Engineer: What is the starting design, and how does it sit on its target?

Analyst: It is a nanobody against a DUF2846 domain-containing protein from Betaproteobacteria, modelled across several target strands and neighboring loops. All structures and binding outcomes here are computed predictions, not measurements.

Engineer: Here are the chains, numbered sequentially rather than by an antibody scheme.

Target: MSIKPAAIVGQVILYGAFAAFIGYFATNPRYQHIGPDRALLKLSFAHFGDRDCRKRTAEELEKMPRNMRNPLDCPRERSDILLHVDLDGAPLYHGTLHPTGIAKDGISTIYRRFELPAGKHQLSVKMSDNVRVEGFKFVKEAEVELKPAQVLVVDFNPDKGGLFFQ

Starting nanobody: DVQLVESGGGLVQPGGSLRLSCAASGFTFSDYYMGWFRQAPGKEREFIGTIYPFGGDPWYAVSEKGRFTISRDNSKNTLYLQMNSLRPEDTAVYYCARADEIVGGKGFDYWGQGTLVTVSS

Computed backbone of the complex, before any changes:
Amino acid sequence: MSIKPAAIVGQVILYGAFAAFIGYFATNPRYQHIGPDRALLKLSFAHFGDRDCRKRTAEELEKMPRNMRNPLDCPRERSDILLHVDLDGAPLYHGTLHPTGIAKDGISTIYRRFELPAGKHQLSVKMSDNVRVEGFKFVKEAEVELKPAQVLVVDFNPDKGGLFFQ
Amino acid sequence: DVQLVESGGGLVQPGGSLRLSCAASGFTFSDYYMGWFRQAPGKEREFIGTIYPFGGDPWYAVSEKGRFTISRDNSKNTLYLQMNSLRPEDTAVYYCARADEIVGGKGFDYWGQGTLVTVSS
């Protein structure tokens, strides 16, 4: 079934009504506190994507000035960061984080917050910093137990082995 | 402008296999998550799984793991669903859909017309 203009208009109307409904209830219970049986999961980190480097040939190196011979030819552009977070077997967040700057050579960042029930959860976090290579280089999976009003932060630091919870 | 067209449905015997295709146009296919859904008569639409951009690994709903395989060919702008060991309860209209990102299991903004799969002896 192809999507027709009338279907698109219908989806816009439904989304608008749903957004108004959500907006009305969101203003009554301002997010001033986490409920008595709720906890918070934050995705908060920054990381550089890999560059697509290639090894220069011996011929290429011979043509370069001796003091400028670099065996690697690396473009400035950084890969996107691919981030998958699953909670209790379901996708909580699946998306890409884009490098900053016009040349796409800057750091990629994420800051997202998710309210979830307190208690035990199966948390799976997978991250790739090179979308040209299939799979996820960094994986952290764990059962976490969240106390009411607890904030759990998913962070990334290469010096701490990659992904970690705090 | 965005179009998703499913094909490959039909009648198949229990235990058989089918490969569904979803041809995409009107957008940069490789930038999007793609997903498969199905809807059996009288039931709500059921999520099967997704595959992330750039031709990466698929993610499956737990109940479908092991029999169905999602793949994509970004050079052909085509999404695939390989279904093996089909059972009568797999009878449904199968839909492909796209998403820029998936948050809480939602985010699919365009849907195909569906292709009917009937599994019966």

Which residues meet?

Analyst: In CDR1, the binder's Y33 hydrogen-bonds to target H84 and the G95 backbone. In CDR2, Y52, F54 and W59 lay aromatic rings on the target. In CDR3, I102, G104 and G105 pair backbone to backbone with a target strand, while E101 forms a salt bridge with target R112.

Engineer: With that as the baseline, what does G105R in CDR3 do?

Analyst: It ranks lower. Glycine bonds to the backbone of target P91, whereas the arginine variant cannot be placed reliably, leaving the cause unclear.

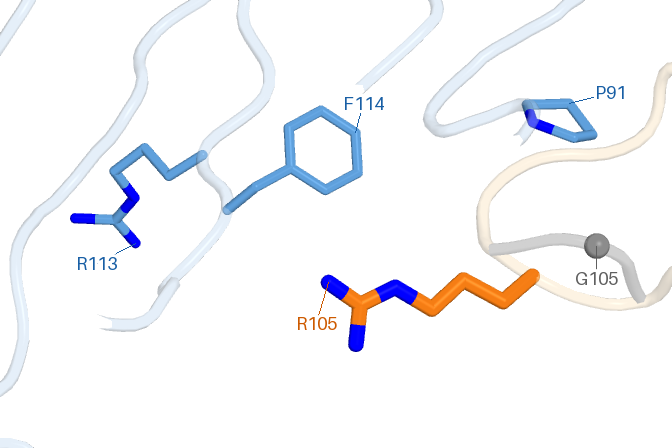
G105R overlaid on the baseline pose near target P91 and F114, with the old residue gray, the new orange and the target blue. In every panel, a dashed line is a polar contact in that particular model; the description keeps to bonds found in a majority of the models.

Engineer: And I102N, in the same loop?

Analyst: It is predicted to weaken binding. Isoleucine rests against target P91 and H94. The variant's pose is uncertain, but a polar amide plausibly suits that surface less well.

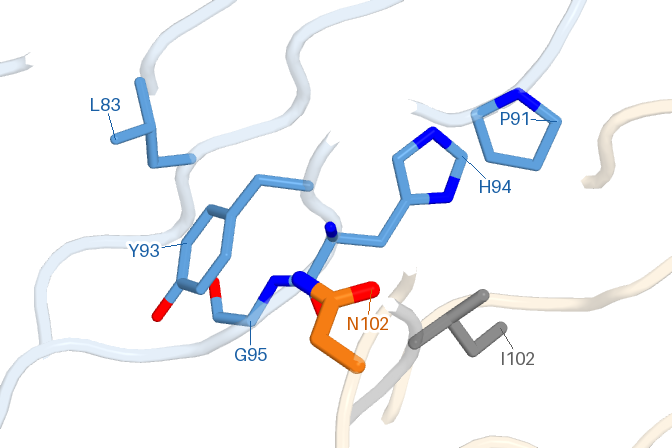
I102N overlaid on the baseline pose near target P91 and H94.

Engineer: What about Y33T with G105L?

Analyst: The pair is predicted to be harmful. No dependable pose emerges. Threonine probably cannot match tyrosine's reach to target H84, H94 and G95, though either replacement could be responsible.

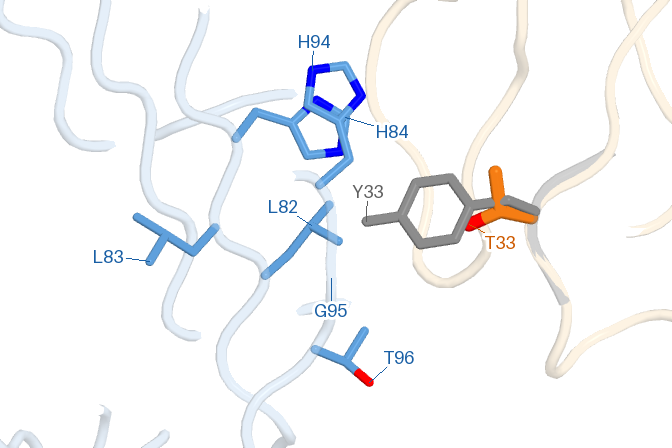
Y33T overlaid on the baseline pose near target H84, H94 and G95.

Engineer: How do I102M and G104I fare together?

Analyst: They rank lower. The original residues bond to the backbones of target H94 and L92. Without a trustworthy pose, I cannot say whether that pairing survives.

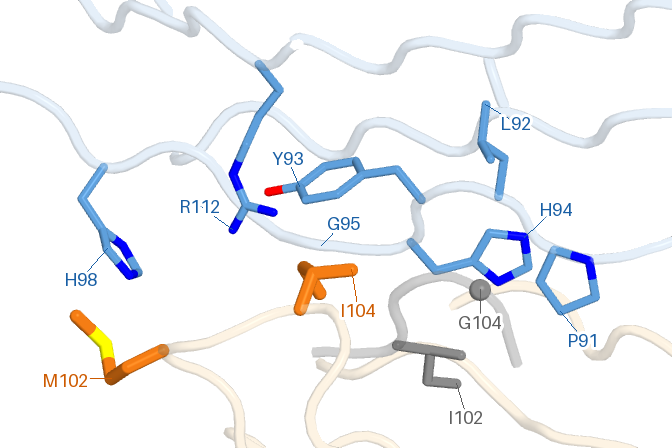
I102M and G104I overlaid on the baseline pose near target L92 and H94.

Engineer: Y52F with D109T?

Analyst: Binding is predicted to weaken. Y52 lies against target L82, H84 and F136, while D109 in CDR3 has no stable partner. Losing the tyrosine hydroxyl may matter, but the placement is too uncertain to tell.

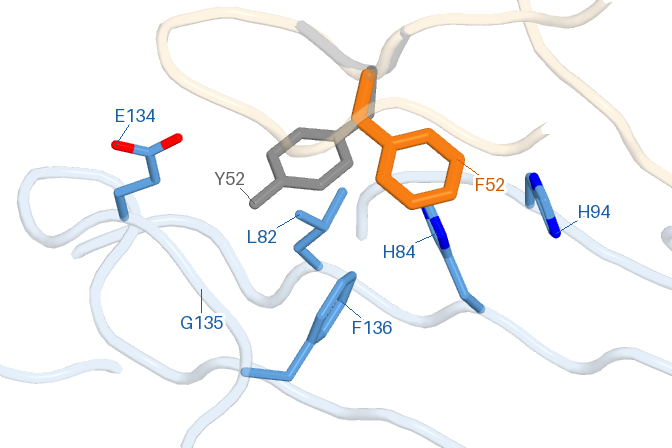
Y52F overlaid on the baseline pose near target L82, H84 and F136.

Engineer: What happens with E101Q and I102F?

Analyst: This trial ranks lower. Glutamine removes the charge that pairs with target R112, and phenylalanine adds bulk beside target P91 and H94. The pose is unreliable, and the two effects cannot be separated here.

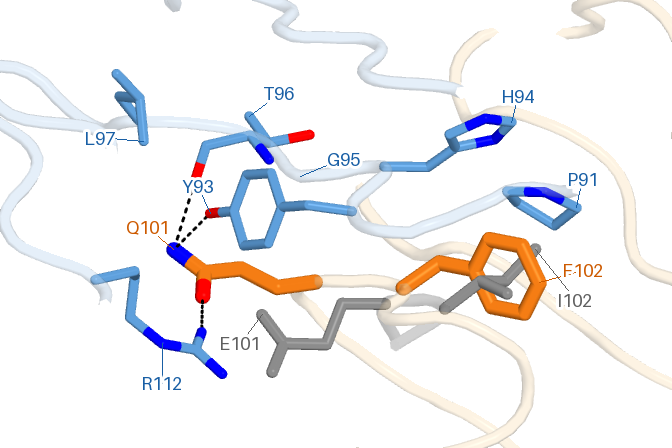
E101Q and I102F near target P91, H94 and R112.

Engineer: And W59H with Y110M?

Analyst: They are predicted to be harmful. W59 hydrogen-bonds to target D86 and covers G89, A90, P91 and H94, whereas the binder's Y110 in CDR3 makes no lasting contact. Histidine may cover too little, although no clear pose confirms it.

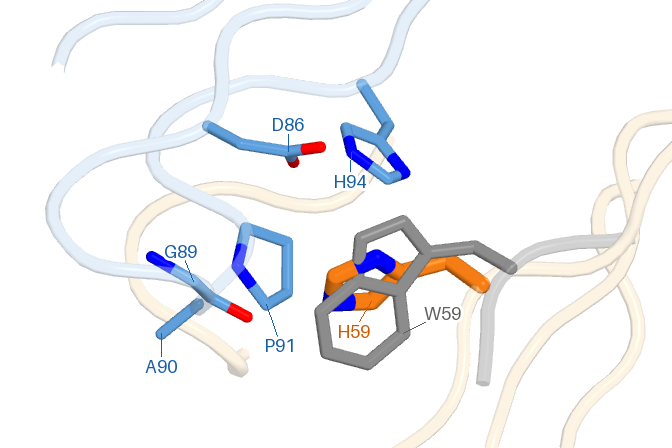
W59H near target D86, G89, A90, P91 and H94.

Engineer: What about D57L with D100E?

Analyst: They rank higher and become part of the baseline. In CDR2, D57 sits near target E134, another negative charge, while leucine nestles against E134 and G135. In CDR3, E100 only grazes target H98, where D100 has no steady partner. The binder's F54 also gains contact with target D80. Relief of repulsion is a likely explanation, though neither replacement is tested alone.

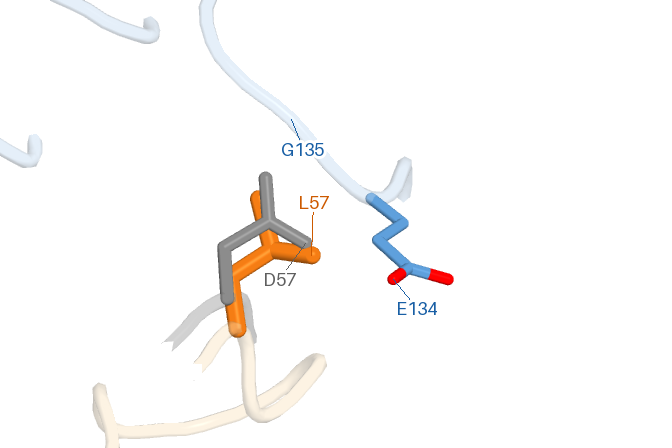
D57L beside target E134 and G135.

Engineer: How about G104K with G105L?

Analyst: This pair is predicted to strengthen binding and is carried forward. K104 keeps the backbone bond to target L92 and now also packs against it, while L105 leans on target P91. That added packing may outweigh the loss of both glycines' backbone bonds to P91 and of I102's contact there. So G105L can be accommodated, at least in this company.

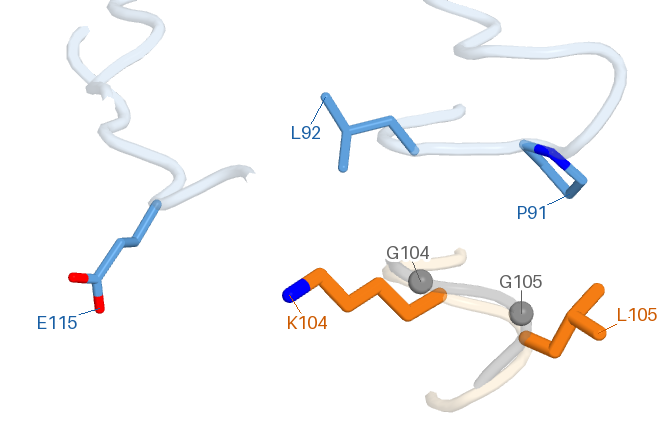
G104K and G105L near target P91, L92 and E115.

Engineer: What does E101D do?

Analyst: It ranks lower. In this baseline, glutamate bridges to target R112 and both packs against and hydrogen-bonds to target Y93. Aspartate instead meets target G95 and the T96 backbone. It has the same charge but, one carbon shorter, apparently lacks the reach.

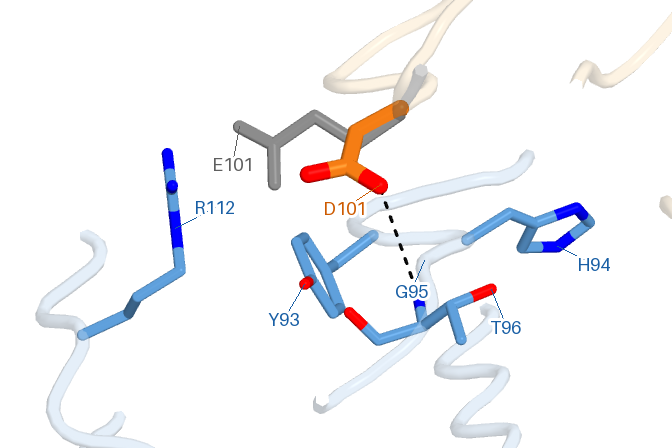
E101D near target Y93, G95, T96 and R112.

Engineer: And F54I in CDR2?

Analyst: The replacement is predicted to be harmful. Phenylalanine spans target D80, T96 and V131, whereas isoleucine merely brushes V131. The smaller, branched side chain seems unable to fill that space.

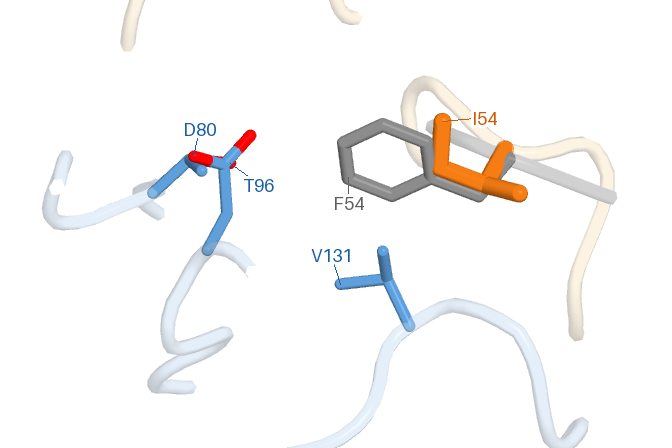
F54I near target D80, T96 and V131.

Engineer: What if E101D and I102N come together?

Analyst: The design ranks far lower. E101's links to target Y93 and R112 and I102's backbone bond to target H94 cannot be followed into any reliable pose. Each replacement is unfavorable alone, so their costs may compound.

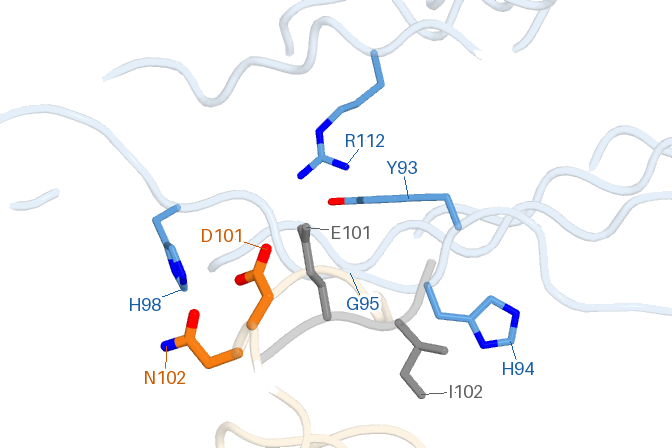
E101D and I102N overlaid on the baseline pose near target Y93, H94 and R112.

Engineer: G55S with I102M?

Analyst: They are predicted to weaken binding. Serine in CDR2 firms up a faint contact with target E134, methionine adds packing on target H94, and the binder's E100 bonds to target H98. However, W59 loses target A90 and H94, V103 loses target Y93, and the binder's D31 nears the like-charged target D80. Those costs may exceed the gains.

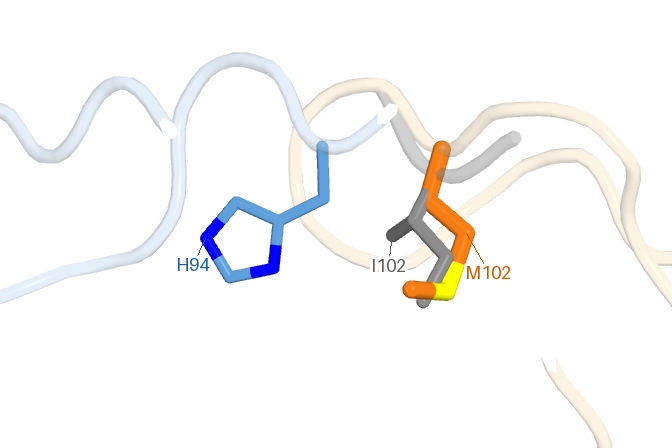
I102M beside target H94.

Engineer: And G56N with I102L?

Analyst: That combination ranks lower. Asparagine in CDR2 gains only a glancing touch on target E134, and leucine simply keeps the backbone bond to target H94. Meanwhile Y52 loses target F136 and W59 loses H94, which may explain the drop.

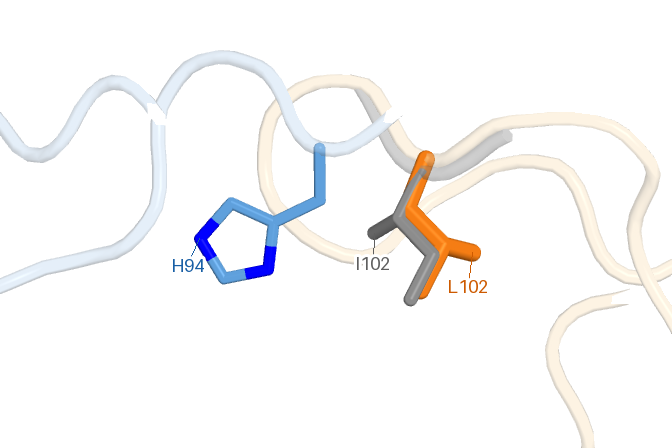
I102L beside target H94.

Engineer: What about Y33F with F54L?

Analyst: Binding is predicted to weaken greatly. Without its hydroxyl, residue 33 still lies on target H94 and G95 but loses its hydrogen bonds to H84 and G95. L54 gives up target D80 and T96 and scarcely reaches V131. New contacts from W59 to target H84 and from L57 to target F136 evidently do not compensate.

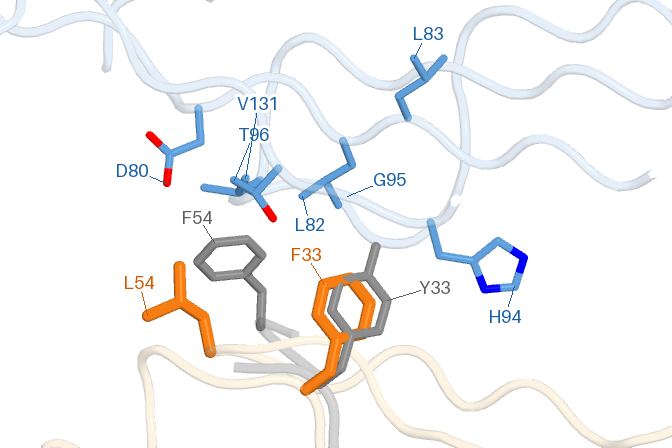
Y33F and F54L near target D80, H94, G95 and V131.

Engineer: And I102F on its own?

Analyst: It ranks far higher and joins the baseline. Isoleucine here offers only the backbone bond to target H94. Phenylalanine keeps it and lays its ring against P91 and H94. The binder's Y52 also gains a bond to the target G135 backbone, although F54 loses target T96 and V103 loses target Y93. The ring probably fills this surface better. Its earlier result alongside E101Q may reflect the missing charge or the different baseline.

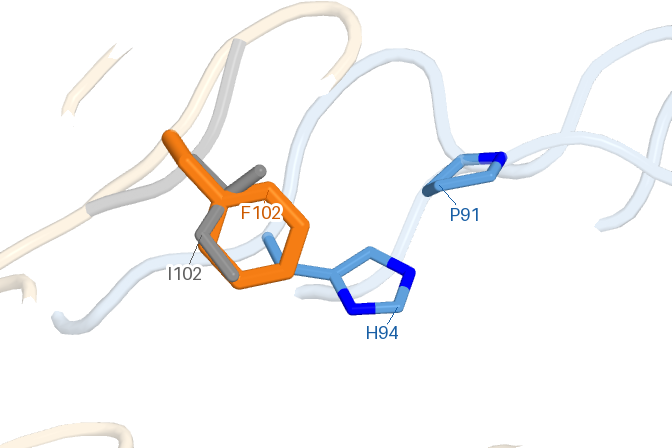
I102F beside target P91 and H94.

Engineer: Which design is best overall?

Analyst: The one carrying D57L, D100E, I102F, G104K and G105L. It ranks far above the start, with a confidently predicted interface.

Final nanobody: DVQLVESGGGLVQPGGSLRLSCAASGFTFSDYYMGWFRQAPGKEREFIGTIYPFGGLPWYAVSEKGRFTISRDNSKNTLYLQMNSLRPEDTAVYYCARAEEFVKLKGFDYWGQGTLVTVSS

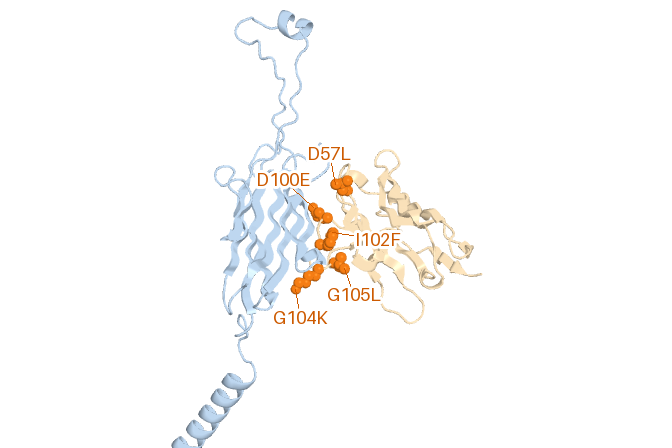
The final complex, with the target pale blue, the binder pale orange and side chains changed from the start as orange spheres.

Engineer: So what does this target want from a binder?

Analyst: The predictions favor a CDR3 that pairs its backbone with target L92 and H94 and adds side-chain packing: an aromatic ring at 102, valine at 103 against target F114, and lysine and leucine together at 104 and 105. Position 101 does best with glutamate, long enough to reach target Y93 and R112. Elsewhere on the binder, they favor keeping the large aromatics Y33, Y52, F54 and W59, with their hydrogen-bonding groups intact, and a nonpolar residue at 57. They argue against shortening 101, shrinking 54, putting a small polar side chain at 102 and, more tentatively, leaving a negative charge beside target E134.